# Antibody Fv substitutions against a HipA N-terminal subdomain 1 protein

The target is a HipA N-terminal subdomain 1 domain-containing protein from Gammaproteobacteria.

Target sequence: MSEVLAVANVFMSGQLAGQLTRCKTTYTFQYDKDYISNKGIPLSYSLPLQHQTFSNDALFPYFTGLLSEGWLLDLQSKTQHIDKNDAFTLLVKNGHDLAGAITIELSNLPEKIR

Starting Fv, numbered sequentially along each chain: VH: QVQLQESGPGLVKPSETLSLTCTVSGFSVRDNRLHWVRQAPGKGLEWLGVISLQELTSYNTPFTSRLTISVDTSKNQFSLKLSSVTAADTAVYYCARGDDDGFDHWGQGTLVTVSS VL: EIVLTQSPDFQSVTPKEKVTITCRASQSVRSRLHWYQQKPDQSPKLLIKHVSTLESGIPSRFSGSGSGTDFTLTINSLEAEDAATYYCQQSIRLPYTFGQGTKLEIK

The predicted pose of the binder on its target:
Amino acid sequence: MSEVLAVANVFMSGQLAGQLTRCKTTYTFQYDKDYISNKGIPLSYSLPLQHQTFSNDALFPYFTGLLSEGWLLDLQSKTQHIDKNDAFTLLVKNGHDLAGAITIELSNLPEKIR
Amino acid sequence: QVQLQESGPGLVKPSETLSLTCTVSGFSVRDNRLHWVRQAPGKGLEWLGVISLQELTSYNTPFTSRLTISVDTSKNQFSLKLSSVTAADTAVYYCARGDDDGFDHWGQGTLVTVSS
Amino acid sequence: EIVLTQSPDFQSVTPKEKVTITCRASQSVRSRLHWYQQKPDQSPKLLIKHVSTLESGIPSRFSGSGSGTDFTLTINSLEAEDAATYYCQQSIRLPYTFGQGTKLEIK
Repeated sequence: MSEVLAVANVFMSGQLAGQLTRCKTTYTFQYDKDYISNKGIPLSYSLPLQHQTFSNDALFPYFTGLLSEGWLLDLQSKTQHIDKNDAFTLLVKNGHDLAGAITIELSNLPEKIR
Repeated sequence: QVQLQESGPGLVKPSETLSLTCTVSGFSVRDNRLHWVRQAPGKGLEWLGVISLQELTSYNTPFTSRLTISVDTSKNQFSLKLSSVTAADTAVYYCARGDDDGFDHWGQGTLVTVSS
Repeated sequence: EIVLTQSPDFQSVTPKEKVTITCRASQSVRSRLHWYQQKPDQSPKLLIKHVSTLESGIPSRFSGSGSGTDFTLTINSLEAEDAATYYCQQSIRLPYTFGQGTKLEIK
């Protein structure tokens, strides 16, 4: 089990959809139980609604696709002092300026997640 | 035993920087989520921001340009700097430990007055 | 930003009476709603987390209920030491916000 380095809350149209977790060697995403029960819209065709946690060695392509590109990414990287390749941190820092109905923000969940 | 204690100057001049330190014992600042909350005299509680795991920070919107929260793991301390203060920044400042389960431990608070 | 509105702002109460304080959120906070007690010249103290779970050491006369946007803190038999200001707080999204507070005084 990899050590948890950071957790982010993912909101779809203002509703908590789930949590994106950065671990030492992996990323995980888990839909919020209430989001599933209320038949929320899946984030992506590649991230269907399910209770089971998604796991990947790299940040899920859906999330990397939310990042700014080109000159704006360069500007964000320089002004915020964040490596352009640190997609997770860029998402959290710029999570209210993402395209579409998605916002991402730092999660302060306890180690024992519900 | 978990303890948090605020320290810093009680009087700050307008336009200067308010600087506070929270000294922590009973847990590590490295492994916990740490907050600053303030309360203007006779008013309610206002969340200022958090420093989280890997020193990730998030600040309340009005403060994004003026607030810096940082950590010193060697001293088991975290700090607040609020630049360009005005009288509206006069408040009791609390450091607190907590998460999405609420703030379970608070410092005793320190009054900072912004006055000429 | 989620606005929490408490009612009443102030209440003068007789010991042994039941006291009810409400908190209404401008949008759903689900069950991520917490209650704090603050006595004069003291820091806030967490009373109830996640709507209804009493924090360790809190007397059983305190209870919480509600969900979504409407929440209630109840003190079943008020005691003199319960004179304080009470705040609700949401943790569903940043920035964390507090209600404006409800001050209880003893008659």

All structures and binding outcomes here are predictions computed from a modeled interface, not measurements.

## Trial 1: heavy-chain R33P

Introduce heavy-chain R33P and what you get is essentially no shift in predicted binding. In CDR-H1, Arg33 rests against target Asn108 and hydrogen-bonds to the backbone of target Leu109. Proline keeps only the Asn108 contact, which suggests that the hydrogen bond is dispensable here. The starting design remains the parent sequence, the best so far and the base for the next trial.

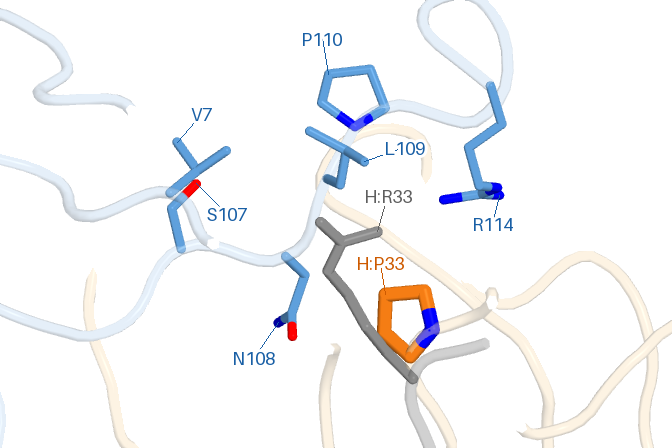
Heavy-chain R33P near target Asn108 and Leu109, with the old side chain gray, the new one orange and target residues blue. Only one of the repeated predictions is pictured each time, with dashes for its possible hydrogen bonds; some don't hold up in repeat predictions, and the text doesn't count them.

## Trial 2: heavy-chain R33V, S52D, L53P and light-chain V51A

Predicted binding after heavy-chain R33V, S52D and L53P with light-chain V51A is far worse than that of the parent sequence. Heavy-chain Arg33, Ser52 and Leu53 normally lie against target Asn108, Leu106 and Leu5, respectively, while light-chain Val51 has no consistent contact. The variant cannot be placed reliably on the target, so no single substitution can be blamed. None is kept.

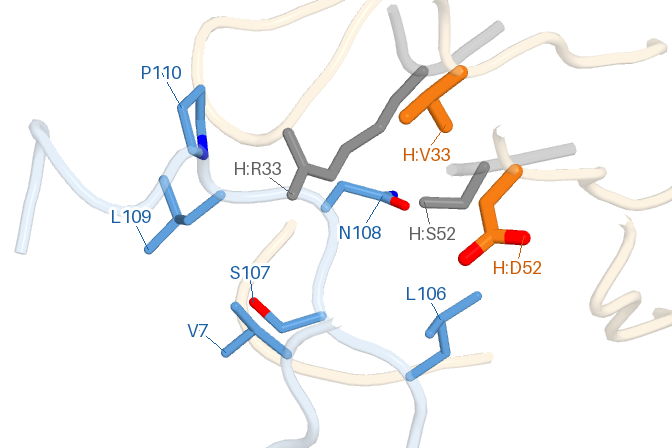
Heavy-chain R33V and S52D with target Leu106, Asn108 and Leu109.

## Trial 3: heavy-chain Q54M and light-chain R30N

Computed for heavy-chain Q54M with light-chain R30N: weaker binding to the target. In CDR-H2, Gln54 sits against target Leu5, whereas methionine only grazes target Ala6. In CDR-L1, Arg30 forms a salt bridge with target Asp32 and a hydrogen bond to the target Leu16 backbone. The shorter, neutral asparagine retains only the contact with target Asp34. Light-chain Tyr96 also loses its hydrogen bond to target Asn108. Either substitution could contribute to the decline, and the pair is dropped.

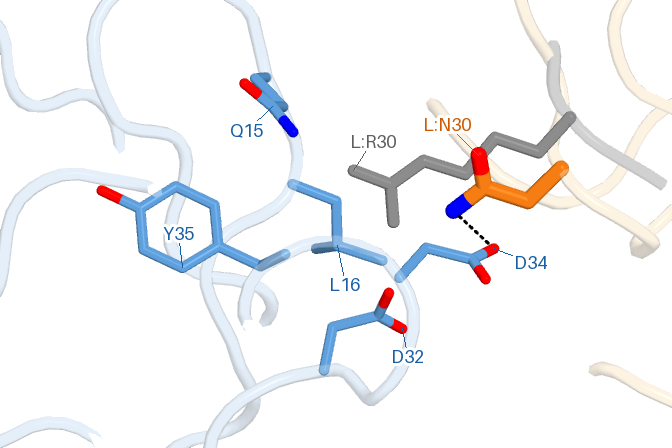
Light-chain R30N with target Leu16, Asp32 and Asp34.

## Trial 4: light-chain R93W

For light-chain R93W, the predicted call is that it greatly reduces binding. Arg93 in CDR-L3 lies against target Phe11 and hydrogen-bonds to target Thr103. A rigid indole may not fit where the flexible arginine does, although the variant gives no dependable model in which to check this. Arg93 stays.

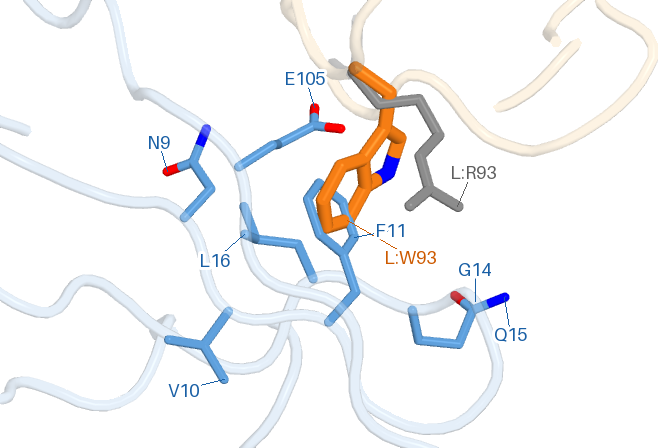
Light-chain R93W laid onto the earlier design's pose, near target Phe11 and Glu105.

## Trial 5: heavy-chain G102S

With heavy-chain G102S, the binder is predicted to bind the target far more avidly. Gly102 in CDR-H3 makes no lasting contact, and serine only brushes target Asn108. Nearby, heavy-chain Asp101 gains contact with target Leu109. However, heavy-chain Asp100 loses its backbone hydrogen bond with target Asn108, and heavy-chain Asp31 approaches the like-charged target Glu3.

These contacts do not explain so large a gain. One possibility is that serine, which allows fewer backbone conformations than glycine, steadies the loop in a useful shape. G102S enters the parent sequence.

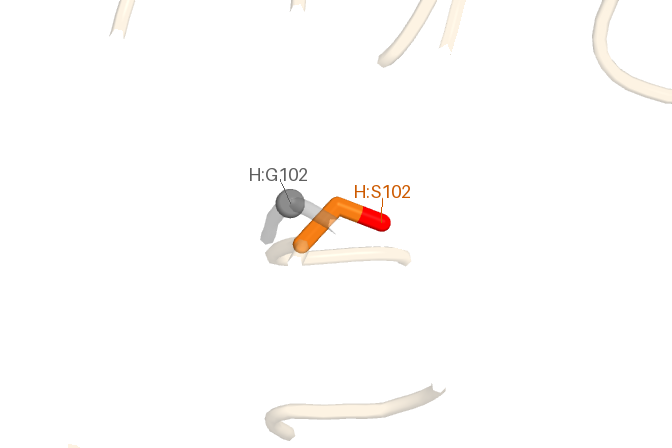
Heavy-chain G102S, with no target residue close enough to be drawn.

## Trial 6: heavy-chain R33G and light-chain L94Y

What heavy-chain R33G and light-chain L94Y do to predicted binding is weaken it sharply. Heavy-chain Arg33 now hydrogen-bonds to the backbone of target Ser107 and Leu109, while light-chain Leu94 meets target Glu105 through packing and a backbone hydrogen bond. No reliable arrangement emerges for the variant. Glycine may leave a gap, or tyrosine may crowd the target strand. Neither is kept.

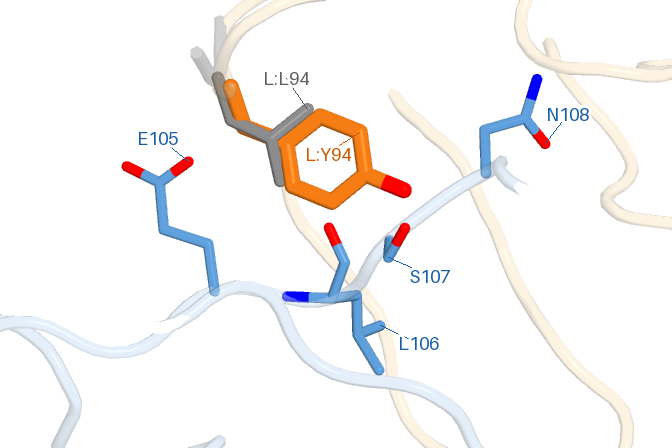
Light-chain L94Y laid onto the earlier design's pose, beside target Glu105 and Leu106.

## Trial 7: heavy-chain T57M

Introduce heavy-chain T57M and the result is a steep decline in predicted binding. Thr57 in CDR-H2 lightly touches target Lys93 and Leu106, and methionine keeps only the latter. Elsewhere, light-chain Arg32 leaves target Leu109, while heavy-chain Leu56 gains target Thr89. Such modest changes hardly account for the result, though the β-branched threonine may help support the local backbone. Thr57 stays.

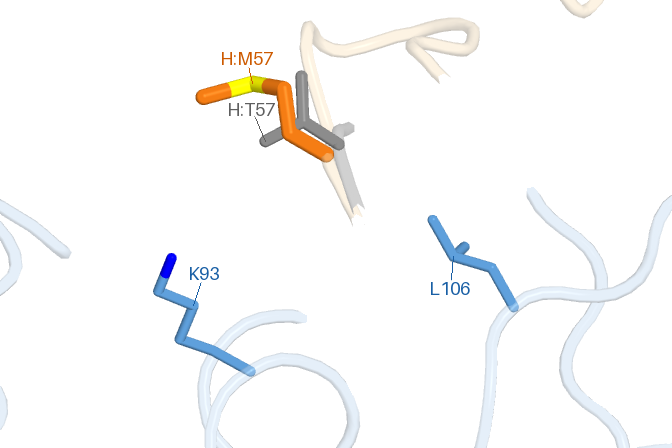
Heavy-chain T57M with target Lys93 and Leu106.

## Trial 8: heavy-chain Q54M

Modeled binding after heavy-chain Q54M alone is worse than that of the parent sequence. Methionine preserves the contact with target Leu5 and reaches target Arg22, while light-chain Tyr96 gains a hydrogen bond to the target Asn108 backbone. The added contacts leave the decline unexplained, and the substitution is not adopted in this trial.

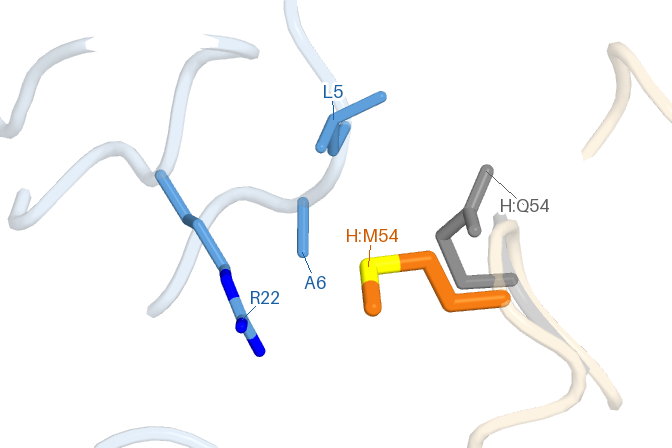
Heavy-chain Q54M with target Leu5, Ala6 and Arg22.

## Trial 9: heavy-chain R33P, Q54M, F103L and light-chain R30N

Computed for heavy-chain R33P, Q54M and F103L with light-chain R30N: tighter binding to the target. Heavy-chain Leu53 and Met54 now form backbone-to-backbone hydrogen bonds with target Leu5, and the methionine nestles among target Leu5, Ala6, Arg22 and Phe88. Heavy-chain Pro33 lacks arginine's hydrogen bonds but lies against target Asn108 and Leu109. Heavy-chain Leu103 skims target Asn108, where phenylalanine has no regular contact. Light-chain Asn30 gives up the salt bridge to target Asp32.

The new pairing between CDR-H2 and the target strand plausibly outweighs the losses. F103L is the only substitution not tried before, but it is not isolated here, so the credit belongs to the combination. All four are carried forward.

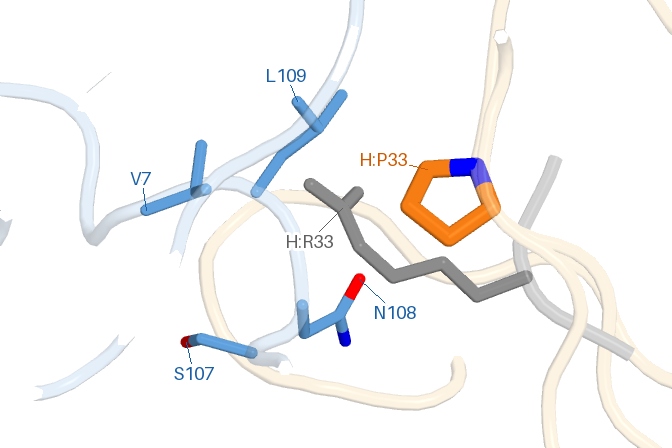
Heavy-chain R33P with target Ser107, Asn108 and Leu109.

## Trial 10: heavy-chain L53P and M54G

For heavy-chain L53P with M54G, the predicted call is enhanced binding. Pro53 still lies against target Leu5 but lacks leucine's backbone hydrogen bond. Gly54 sheds all of methionine's packing while keeping its own backbone bond to Leu5. Around them, heavy-chain Ser52 leaves target Leu106 to hydrogen-bond to the Leu5 backbone and touch target Ala6, and the backbone of heavy-chain Thr57 bonds to target Lys93.

Proline followed by glycine often favors a tight turn, so loop shape may matter more here than side-chain bulk. Both substitutions join the parent sequence.

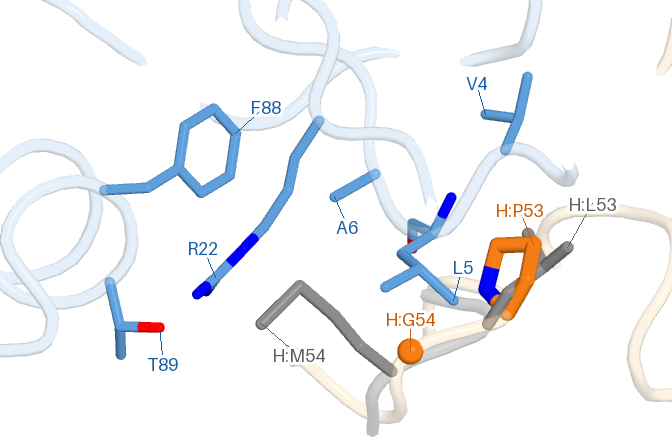
Heavy-chain L53P and M54G with target Leu5, Ala6, Arg22 and Phe88.

## Trial 11: heavy-chain R30S, P33D, G54L and S58K

With heavy-chain R30S, P33D, G54L and S58K, the binder is expected to bind far less avidly. Leu54 touches target Leu5 and Arg22 but lacks glycine's backbone hydrogen bond, and heavy-chain Ser52 and Pro53 lose their hold on the Leu5 strand. Lys58 gives up serine's packing against target Leu106, and Ser30 loses faint contacts with target Glu3 and Val4. Asp33 adds a hydrogen bond to the target Leu109 backbone, apparently too little to offset the disruption of CDR-H2. The set is discarded.

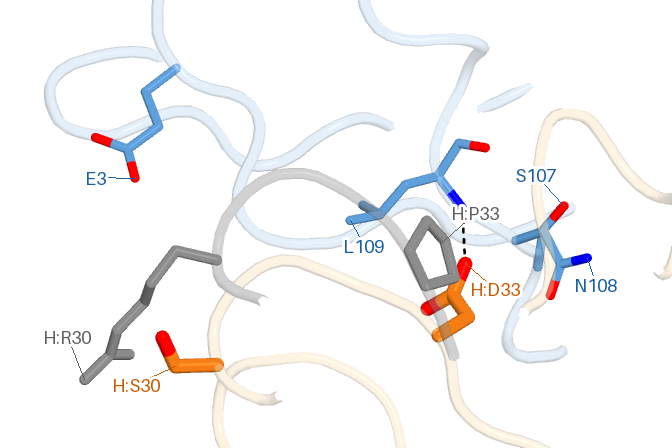
Heavy-chain P33D and R30S with target Glu3, Asn108 and Leu109.

## Trial 12: light-chain N30Y

What light-chain N30Y does to computed binding is weaken it greatly. Asn30 only brushes the target, whereas tyrosine presses against target Leu16 and hydrogen-bonds to its backbone. Across the interface, however, heavy-chain Asp100 loses its salt bridge to target Arg114, heavy-chain Asp99 its backbone bond to target Asn108, and heavy-chain Ser58 its contact with target Leu106. The large ring may buy a local fit by shifting the whole binder. Asn30 stays.

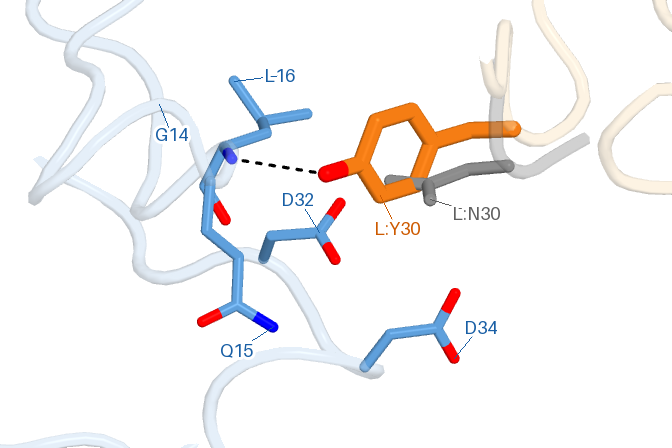
Light-chain N30Y with target Leu16, Asp32 and Asp34.

## Trial 13: heavy-chain S52F and light-chain S31N

Introduce heavy-chain S52F with light-chain S31N and you get a large drop in predicted binding. Phenylalanine has no hydroxyl to bond with the target Leu5 backbone and lies instead against target Leu106 and Ser107. Heavy-chain Pro53 and Gly54 also lose their interactions with Leu5. Light-chain Asn31 forfeits only a slight contact with target Asp34, so the bulky ring is the likelier cause, though it is not tested alone. Neither is kept.

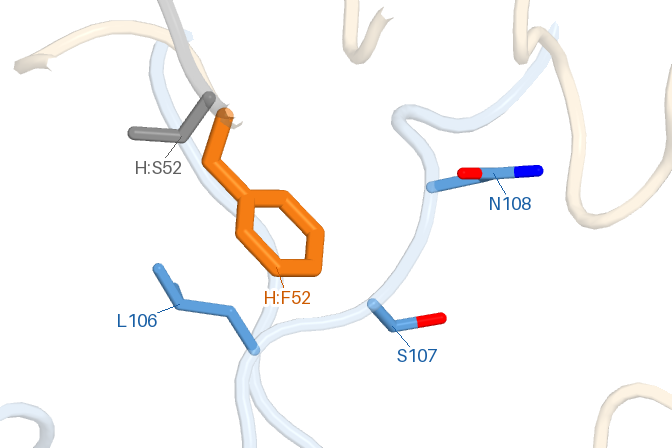
Heavy-chain S52F near target Leu106 and Ser107, with the old binder laid onto the new pose.

## Trial 14: heavy-chain P53L and light-chain R93F

Predicted binding after heavy-chain P53L and light-chain R93F is much worse than that of the parent sequence. Pro53 normally meets target Leu5, and Arg93 meets target Phe11. The variant's placement is uncertain. This echoes R93W and suggests that aromatic rings suit light-chain position 93 poorly, although removing the proline may also unsettle CDR-H2. The parent sequence stands.

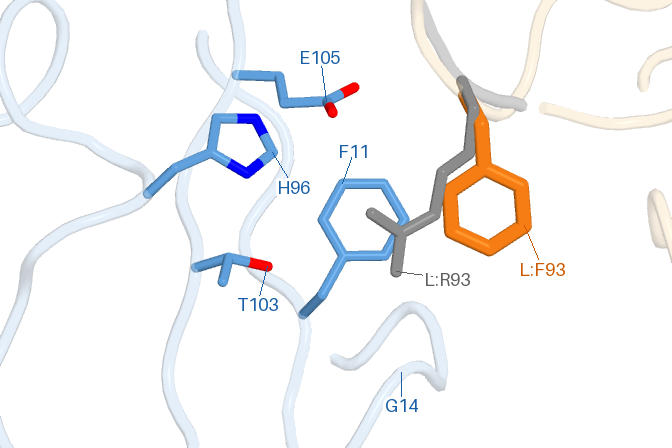
Light-chain R93F with target Phe11, Thr103 and Glu105.

## Trial 15: heavy-chain D100E and light-chain R32Q, I92P, Y96W

Computed for heavy-chain D100E with light-chain R32Q, I92P and Y96W: far weaker binding. In the parent sequence, salt bridges join heavy-chain Asp100 to target Arg114 and light-chain Arg32 to target Asp32. Light-chain Ile92 touches target Leu16, and light-chain Tyr96 bonds to the target Asn108 backbone. The substitutions lengthen the acid, remove a positive charge, constrain the backbone and remove a hydroxyl. Without a trustworthy model of the complex, any of these could be responsible. All are dropped.

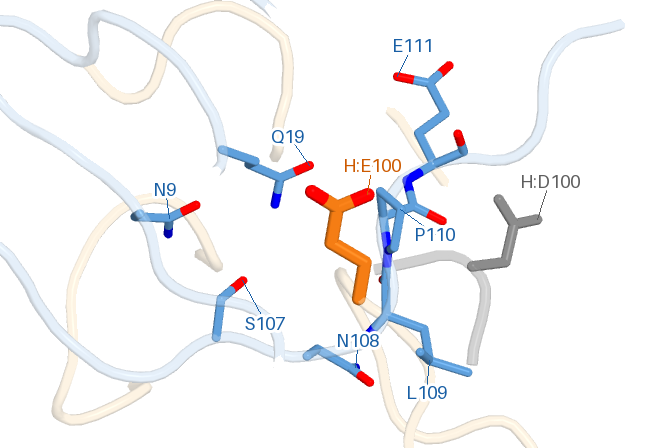
Heavy-chain D100E laid onto the earlier design's pose, near target Asn108, Leu109 and Glu111.

## Trial 16: heavy-chain P33L, S52N, S58Q and light-chain L94P

For heavy-chain P33L, S52N and S58Q with light-chain L94P, the prediction is sharply reduced binding. The heavy-chain substitutions enlarge small residues that sit against target Asn108, Ala6 and Leu106, respectively. Light-chain Leu94 bonds through its backbone to target Glu105, an interaction that proline, lacking an amide hydrogen, could disturb. The variant has no well-defined position on the target, so crowding and lost bonding remain conjectures. The parent sequence is unchanged.

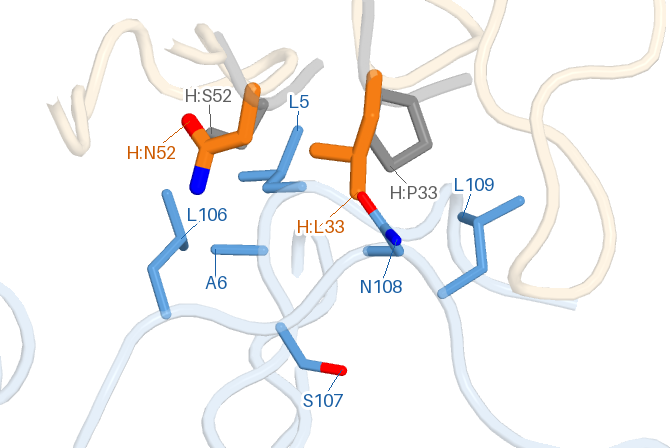
Heavy-chain P33L and S52N with target Leu5, Ala6, Leu106 and Asn108.

## Trial 17: heavy-chain H35Y and L56Y

With heavy-chain H35Y and L56Y, the binder is predicted to bind much less avidly. Tyr35 turns a marginal contact with target Asn108 into packing and a hydrogen bond. Tyr56 leaves leucine's site on target Val92 and Lys93, reaches target Ala6 and Phe88, and hydrogen-bonds to target Arg22 and Thr89. Meanwhile, heavy-chain Ser52 and Pro53 lose their packing on the target strand, and heavy-chain Thr57 loses its backbone bond to target Lys93. The added bulk seems to unseat CDR-H2, and neither substitution is kept.

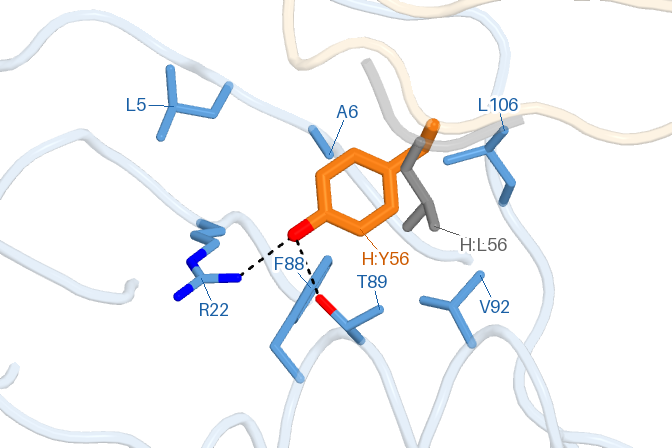
Heavy-chain L56Y with target Arg22, Phe88, Thr89 and Val92.

## The resulting design

The best design overall comes from trial 10, and its predicted binding is far better than that of the starting Fv. It carries heavy-chain R33P, L53P, Q54G, G102S and F103L with light-chain R30N, and its interface is modeled with confidence.

Final sequence: VH: QVQLQESGPGLVKPSETLSLTCTVSGFSVRDNPLHWVRQAPGKGLEWLGVISPGELTSYNTPFTSRLTISVDTSKNQFSLKLSSVTAADTAVYYCARGDDDSLDHWGQGTLVTVSS VL: EIVLTQSPDFQSVTPKEKVTITCRASQSVNSRLHWYQQKPDQSPKLLIKHVSTLESGIPSRFSGSGSGTDFTLTINSLEAEDAATYYCQQSIRLPYTFGQGTKLEIK

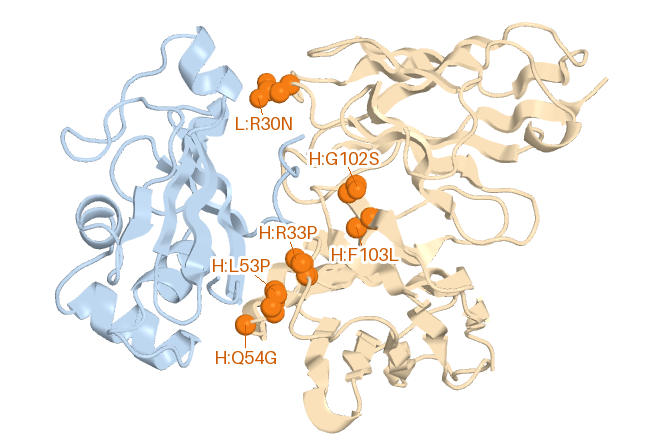
The whole final complex, with the target pale blue, the binder pale orange and side chains that differ from the start as orange spheres.

## What this target wants from a binder

The predictions favor a compact CDR-H2 that meets the target strand at Leu5 and Ala6. On the heavy chain, this means a small hydroxyl at Ser52 followed by the turn-forming Pro53 and Gly54. Aliphatic heavy-chain Leu56 covers target Val92, Lys93 and Leu106, with the small, polar heavy-chain Thr57 and Ser58 alongside.

Along the target loop from Asn108 to Arg114, they favor backbone hydrogen bonds and an acidic CDR-H3, with heavy-chain Asp99 and Asp100 pairing with target Lys112 and Arg114. Serine in place of glycine at heavy-chain position 102 gives the clearest predicted gain from one substitution. At heavy-chain position 33, proline's packing appears sufficient.

On the light chain, the favored design keeps positive Arg32 against target Asp32, aliphatic Ile92 on target Leu16 and flexible Arg93 on target Phe11. Light-chain Leu94 follows target Glu105 and Leu106, and light-chain Tyr96 bonds to the target Asn108 backbone.

The predictions disfavor tryptophan at light-chain position 93, tyrosine at light-chain position 30 and methionine at heavy-chain position 57, each tested alone. Combined substitutions also argue against enlarging heavy-chain Ser52, Gly54, Leu56 or Ser58. In these models, a larger side chain often gains contacts of its own while costing others elsewhere in the interface.